# Nanobody substitutions against a Kanagawavirus DUF7355 protein

Target, a DUF7355 domain-containing protein from Kanagawavirus (possibly a single domain of it): MFPKIQEVVDVVFRQVLSNHIRQKLDSSVEAKIHAEVTGVLNIMYGDFVERVEIKHTSFTSYIEVHFNAEDPYIVWVEFDLTTATSSKGFI

Starting nanobody (VHH): EVQLQESGGGLVQAGGSLRLSCAASGSLSSVLAVGWYRQAPGKQREVVAVITSTGVTIYVDSVKGRFTISRDNAKNTVYLQMNSLKPEDTAVYYCNVQRSLDPDDNEWGKGTLVTVSS

Predicted starting complex, target first:
């Protein structure tokens, strides 16, 4: 019922991002990733999911999943489609 | 608005197989995702499997390797192939479509009963 952080990371990275490895991260690919993550998480955790955002810095990209449970928190997954790498965090 | 009708449920012996269908009255190509859920007597409804419009699939651990979700966009139908069925798989199975990024923008089917005898 309550989202487990590792389960969320596994969905985002292993089930979604892995299908896009070595694709150029343009607006079309970004929109597909966003829709895929949102669709899966809404089904799995719909009551808890507030929003999904994809953000970029000069060096990296990451997906933020914002949960609106009694104790709101964010899970983020940093990724690079060109090198097939990821890292994770949460607040 | 999308209307959903599940079918394919029934009585089957443990170890057997069933294929459930979720037929939609409208196009499934525009929805975000379709999920199969189940509800056993006295328990909360739980997700079983998810398929997105792009073909990404997710399974809960209890069915992984035994159940397969798939989609046929030409028929506007999503399937759940259930193999190696166990008595604990006994439940009413429902499909749900997530139509947009709004989590409240969803539709449920009416359900189909699966009974697995020992």
């Amino acid at each position: 019922m309550f989202p487990k952080i590792q389960e969320v990371v596994d969905v985002v990275f292993r089930q979604v991002l892995s299908n896009h490895i070595r694709q150029k991260l343009d607006s079309s690919v970004e929109a597909k990733i966003h829709a895929e993550v949102t669709g899966v998480l809404n089904i799995m955790y719909g009551d808890f999911v507030e929003r999904v955002e994809i953000k970029h810095t000069s060096f990296t990209s990451y997906i933020e999943v914002h949960f609106n449970a009694e104790d709101p928190y964010i899970v983020w997954v940093e990724f690079d489609l060109t090198t097939a790498t990821s890292s994770k965090g949460f607040i | 608005e999308v209307q959903l009708q599940e079918s394919g449920g029934g009585l089957v012996q443990a170890g057997g197989s069933l294929r459930l269908s979720c037929a939609a009255s409208g196009s499934l190509s525009s929805v975000l995702a379709v999920g199969w859920y189940r509800q056993a007597p006295g328990k909360q409804r739980e997700v079983v499997a998810v398929i997105t419009s792009t073909g990404v699939t997710i399974y809960v651990d209890s069915v992984k390797g035994r159940f397969t979700i798939s989609r046929d966009n030409a028929k506007n139908t999503v399937y759940l192939q259930m193999n190696s069925l166990k008595p604990e798989d006994t439940a009413v199975y429902y499909c749900n479509v997530q139509r947009s990024l709004d989590p409240d923008d969803n539709e449920w089917g009416k359900g189909t009963l699966v009974t697995v005898s020992s």

The site is mostly helical, spanning target residues E7 to N19 and A35 to M44, with the N-terminal loop, M1 to P3, alongside. All structures and binding verdicts here come from computation, and none from experiment.

Numbering is sequential along each chain, with no antibody scheme applied. Every substitution is in the nanobody, and target residues are marked as such. Each mutant is built on and compared with the reference, meaning the best design so far.

## CDR1 and the far end of CDR2

The first mutant is A33->H/I58->N, in CDR1 and CDR2 respectively. The starting design has no reliable docking position, so neither old residue has known partners. The mutant scores below the reference and also lacks a dependable pose. Both side chains become more polar, but there are no contacts to explain the drop.

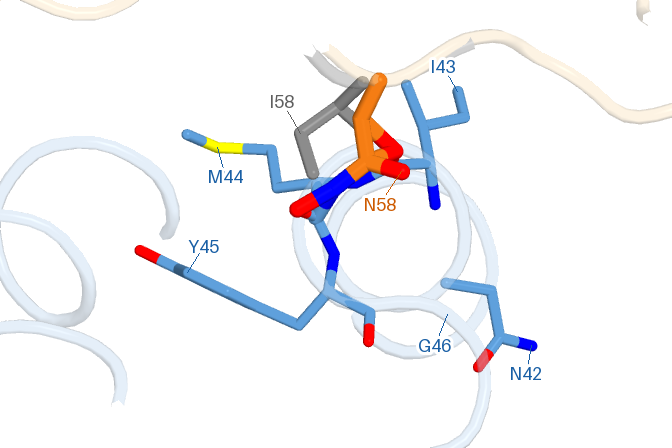
I58->N near target N42 to G46, with the old binder overlaid on the new pose; in close-ups the old side chain is gray, the new one orange and the target blue. Throughout, dashed lines are the polar contacts of just the one model drawn; a bond that most other predictions lack is treated as absent in the text.

I58->V changes the same unplaced isoleucine on its own. Predicted affinity is higher, and this becomes the reference. The model now settles on a pose, with V58 against target Q15 and V40. Valine stays hydrophobic and beta-branched while shedding a carbon, which may let this strand lie closer to the helices.

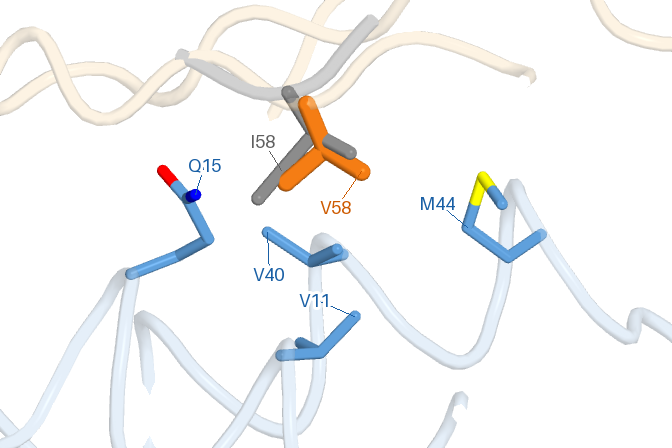
I58->V with target V11, Q15, V40 and M44.

## Along CDR2

V34->R/V56->K replaces a CDR1 valine that grazes target I43 and a CDR2 valine that rests on target E36. The pair scores far below the reference, and the pose becomes uncertain. Lysine might look like a partner for E36, but long charged side chains are hard to fit into close quarters. Either substitution could be responsible.

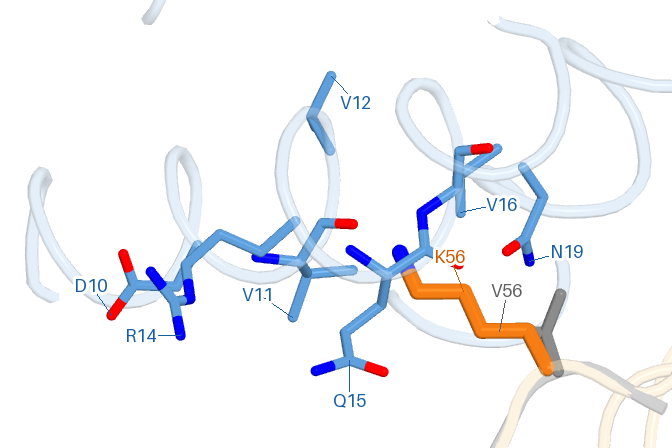
V56->K overlaid on the reference pose, with target D10, V11, V12, R14, Q15, V16 and N19.

V56->A shortens the valine that lies against target E36. It underperforms in silico, and the model cannot place the nanobody with confidence. In this background, the valine's methyl groups may supply packing that the pose depends on.

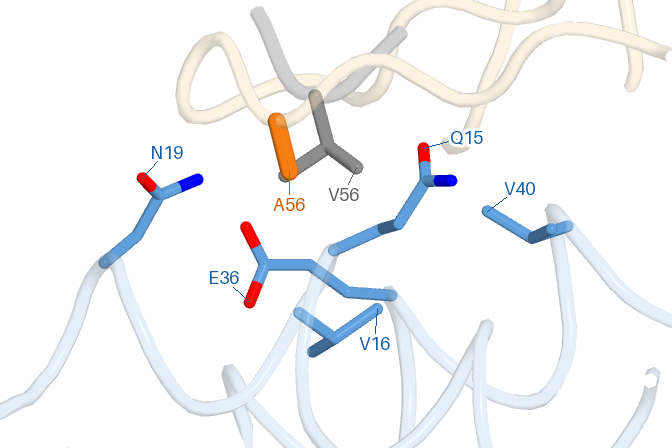
V56->A with target Q15, V16, N19, E36 and V40.

V56->T keeps the shape of that valine beside target E36 but trades a methyl for a hydroxyl. Predicted affinity is lower. A pose survives, though T56 only brushes target Q15, N19 and E36. The hydroxyl seems to find no hydrogen bond to make up for the lost nonpolar contact.

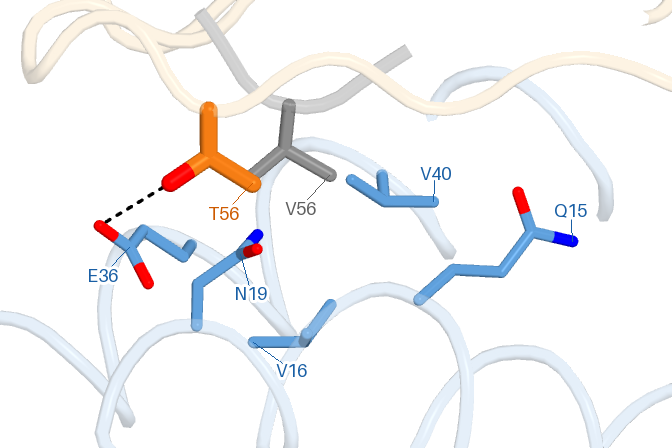
V56->T with target Q15, V16, N19, E36 and V40.

T52->K alters a threonine in light contact with target E36 and V40. It is predicted to diminish binding sharply, and no reliable pose remains. Despite the opposite charge on E36, lysine is probably too long for a spot this near the helix.

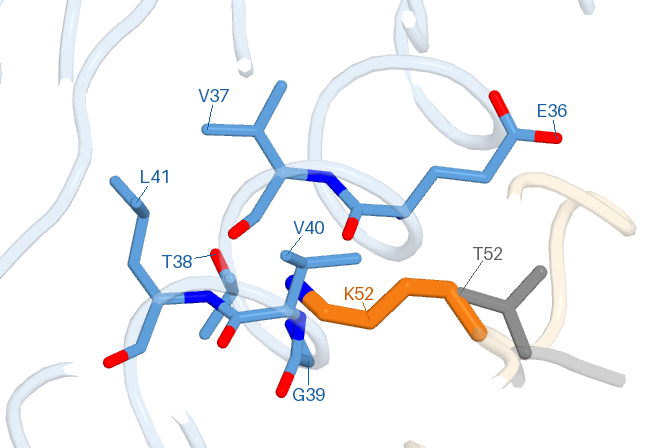
T52->K overlaid on the reference pose, with target E36 to L41.

T57->K puts lysine where threonine just reaches target Q15. The score is essentially unchanged, so the reference stays. K57 makes the same glancing contact, while a backbone hydrogen bond from CDR3 L101 to target N42 disappears. This side chain likely points mostly toward solvent, where a charge costs little.

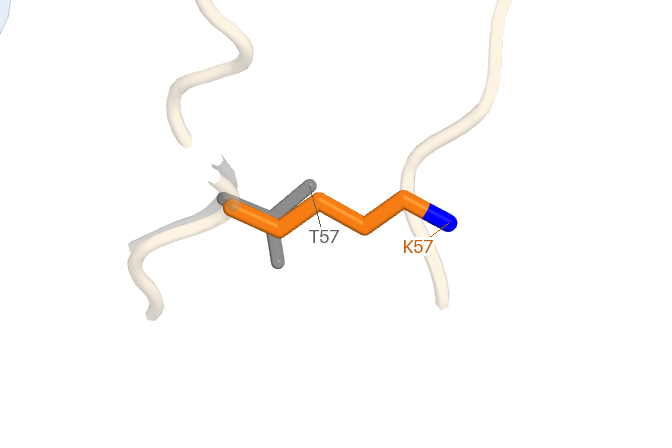
T57->K, with no target residue near enough to be drawn.

## CDR1 and CDR2 against the helices

A33->I enlarges a CDR1 alanine that sits on target G39. The mutant outperforms the reference in silico and replaces it. I33 covers target G39, V40 and I43. Glycine leaves an open patch on a helix, and a larger hydrophobe plausibly fills it.

The surrounding contacts shift too. Framework V47 meets target I43 and V56 meets target V16, while L32 leaves target G39 and Y37 loses its packing and hydrogen bond with target I43. Framework D61 also ends up near the like charge of target E7.

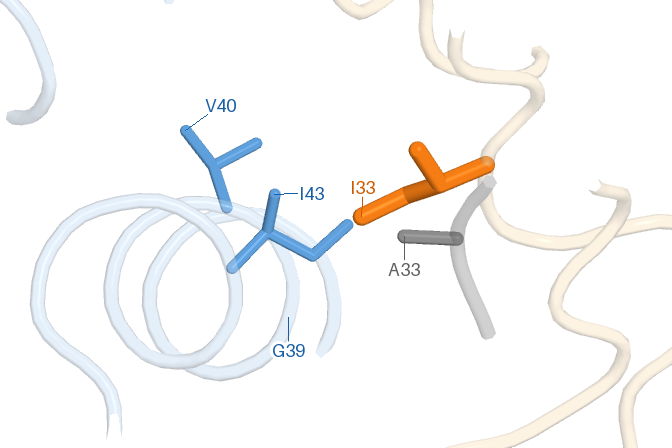
A33->I with target G39, V40 and I43.

T52->P swaps the threonine skimming target E36 and V40 for a rigid ring. By the score it is far inferior, with no trustworthy pose. Proline removes both the hydroxyl and the backbone NH, and it may distort the CDR2 turn.

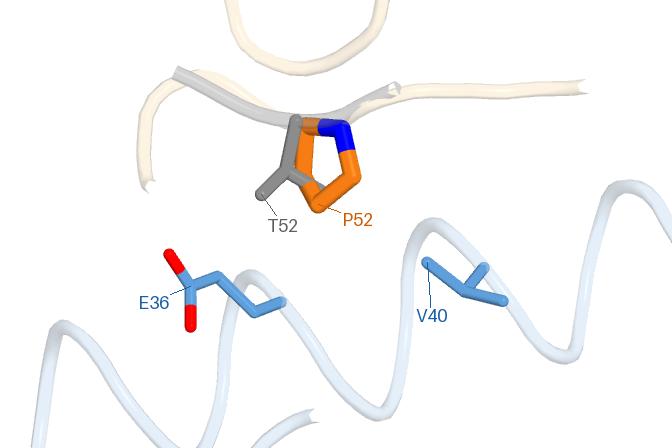
T52->P overlaid on the reference pose, with target E36 and V40.

V50->Y changes a CDR2 valine nestled against target V40 and I43. Predicted affinity is much lower, and the docking becomes unreliable. Valine already fits this hydrophobic patch, so an aromatic ring probably holds the two surfaces apart.

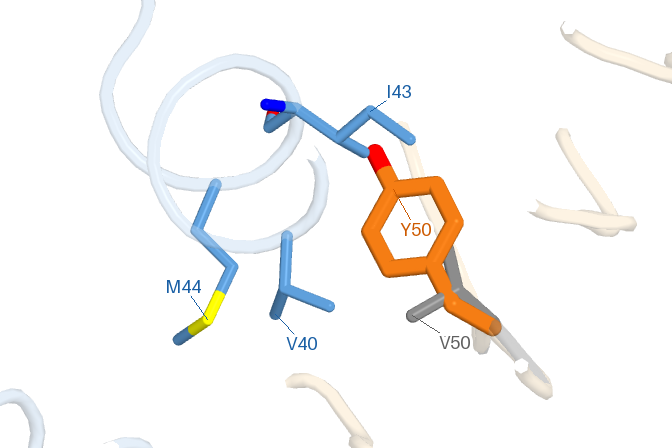
V50->Y overlaid on the reference pose, with target V40, I43 and M44.

I33->V/V56->A trims two side chains: I33, on target G39, V40 and I43, and V56, now on target Q15 and V16. Together they are predicted to boost binding greatly, and both carry forward. V33 keeps target G39 and I43, and A56 lies on target V12 and Q15. L32 and V47 gain packing on target E36 and M44 respectively, T52 hydrogen-bonds to target E36, and D61 is no longer close to target E7.

The smaller pair may let the nanobody seat more closely. V56->A alone was unfavorable when position 33 was alanine, so its effect appears to depend on context, and neither substitution can take sole credit.

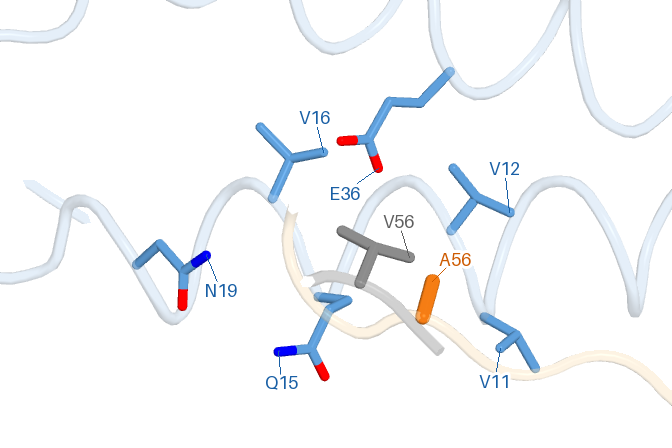
V56->A with target V11, V12, Q15, V16, N19 and E36.

## The CDR2 turn and the flanking loops

T52->V/L101->I changes T52, which both packs against and hydrogen-bonds to target E36, and CDR3 L101, which rests on target A35 and T38. The mutant falls far below the reference in score and has no dependable pose. Valine matches threonine's shape but cannot make its side-chain hydrogen bond, a plausible cause. Isoleucine's different branching could also matter.

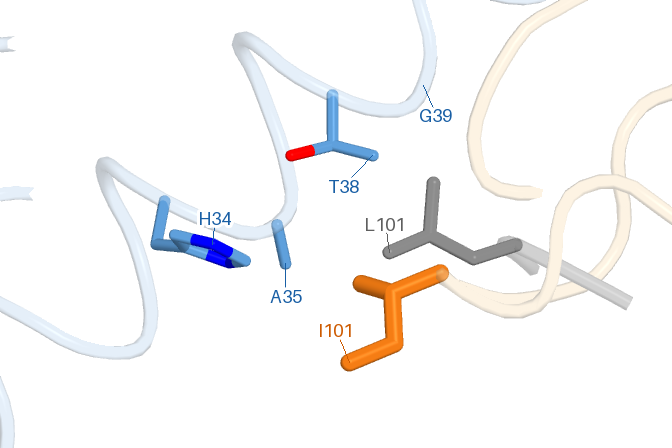
L101->I with target H34, A35, T38 and G39.

S53->H/T54->S alters the tip of CDR2. S53 hydrogen-bonds to target E36. T54 does too, and it also packs on target K32 and E36 and makes backbone hydrogen bonds with target Q15, N19 and E36. This mutant is superior by the score and becomes the reference.

H53 only grazes target E36, whereas S54 keeps the hydrogen bonds of T54 and now packs on target V16. V50 gains target M44, A56 gains target V11, and V58 exchanges target V8 for P3. Dropping the methyl at 54 may let the turn settle between the helices, though this mutant cannot separate that from the histidine's effect.

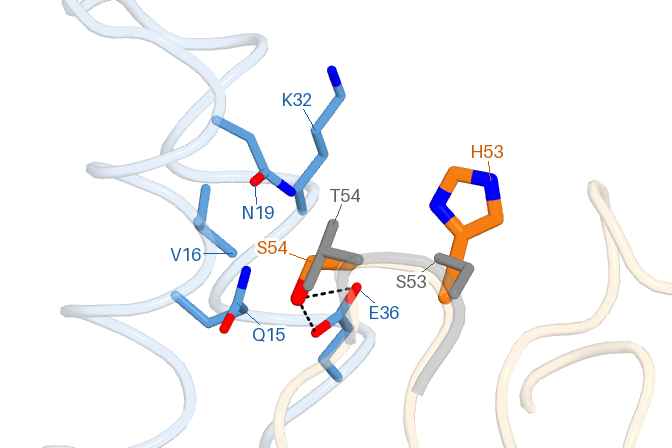
T54->S and S53->H with target Q15, V16, N19, K32 and E36.

A56->I enlarges the alanine lying on target V11, V12 and Q15. It underperforms badly in silico. I56 touches target Q15 and V16, L32 and T52 lose their packing on target E36, and S54 loses its backbone hydrogen bond with target Q15. The added bulk seems to lever the loop out of position.

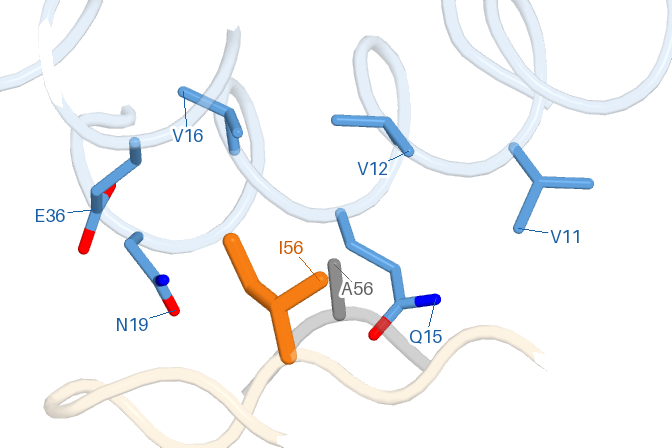
A56->I with target V11, V12, Q15, V16, N19 and E36.

S54->T restores the methyl on a residue that packs on target V16 and hydrogen-bonds with target Q15, N19 and E36. Predicted affinity drops steeply, and the pose is no longer certain. Threonine was compatible with a pose when 53 was serine, so the inference is that the turn with H53 has little room for a branched side chain at 54.

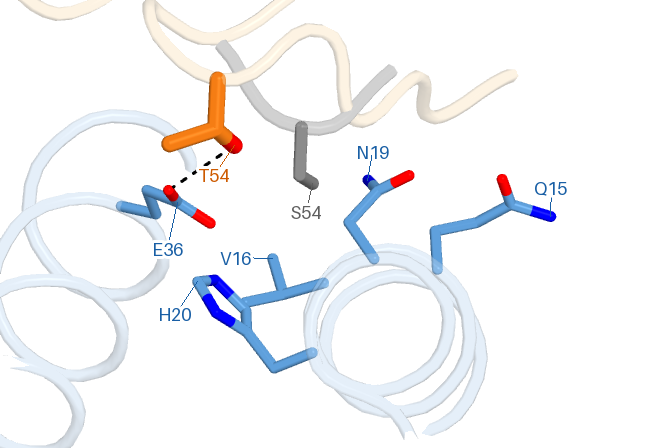
S54->T with target Q15, V16, N19, H20 and E36.

S54->R/Y59->G changes that same hydrogen-bonding serine and a tyrosine at the edge of target P3. The result is far inferior by the score, without a reliable pose. Arginine is probably too large for the turn, and glycine could loosen the strand that follows. Their effects cannot be separated.

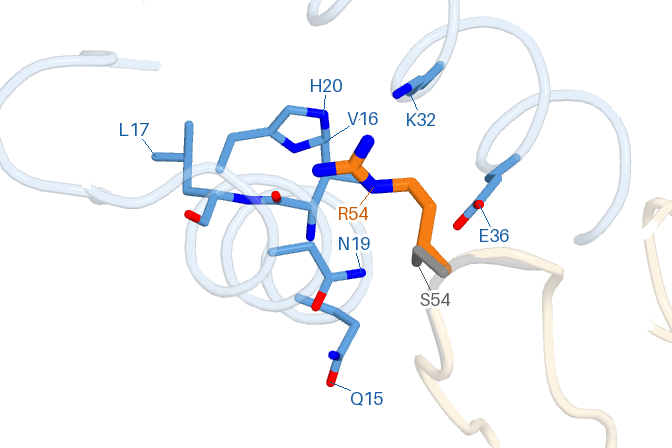
S54->R overlaid on the reference pose, with target Q15, V16, L17, N19, H20, K32 and E36.

L32->G/S54->A removes the CDR1 side chain lying on target A35 and E36, along with the serine hydroxyl that bonds to target E36. This is predicted to diminish binding severely, and the model finds no firm placement. Alanine should fit at 54, so lost interactions at one or both positions are a likelier cause than crowding.

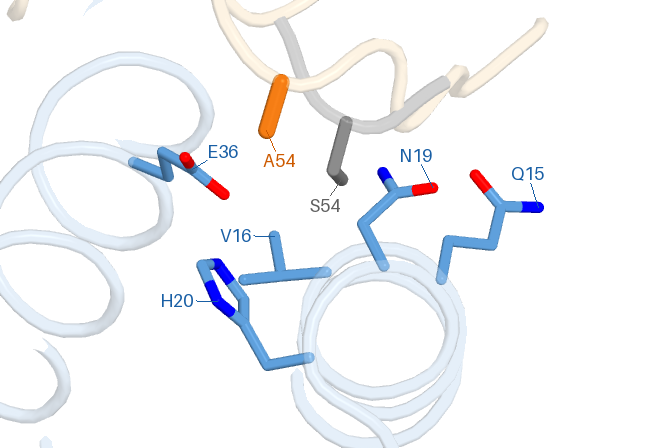
S54->A with target Q15, V16, N19, H20 and E36.

## The whole interface

The best design is the S53->H/T54->S mutant, which differs from the start by A33->V/S53->H/T54->S/V56->A/I58->V. It scores far above the starting nanobody and has a confidently predicted interface.

Final sequence: EVQLQESGGGLVQAGGSLRLSCAASGSLSSVLVVGWYRQAPGKQREVVAVITHSGATVYVDSVKGRFTISRDNAKNTVYLQMNSLKPEDTAVYYCNVQRSLDPDDNEWGKGTLVTVSS

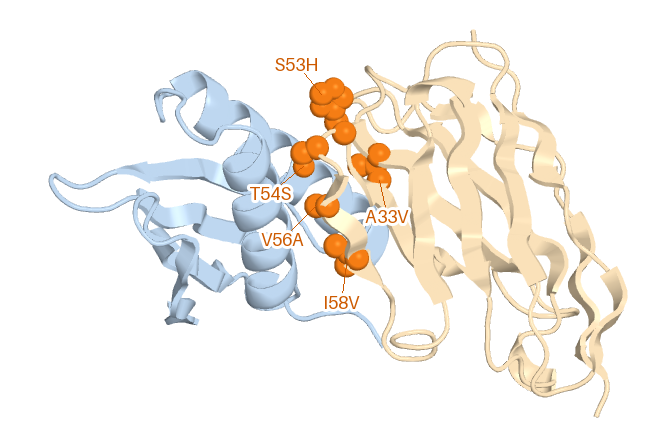
The final complex, with the target pale blue, the binder pale orange and side chains that differ from the start as orange spheres.

The predictions favor compact hydrophobic side chains over target G39, V40, I43 and M44. Binder V33, V47, V50 and V58 cover this patch, helped by Y37, and V58 also reaches target P3. A56 fits against target V11, V12 and Q15, at least when paired with V33.

Around target E36, the models prefer small hydroxyl residues: threonine at 52 and, alongside H53, serine at 54, whose backbone also bonds with target Q15, N19 and E36. At the edges, L32 packs on target A35 and E36, and L101 on target T38. Framework D61 pairs backbone to backbone with target M1, and K64 forms a salt bridge with target E7, though neither framework residue was varied.

The predictions argue against an aromatic ring at 50, lysine or proline at 52, and extra bulk at 54 or 56 once the turn is closely seated. Of the positions given a positive charge, only the peripheral 57 accepts it without a predicted penalty.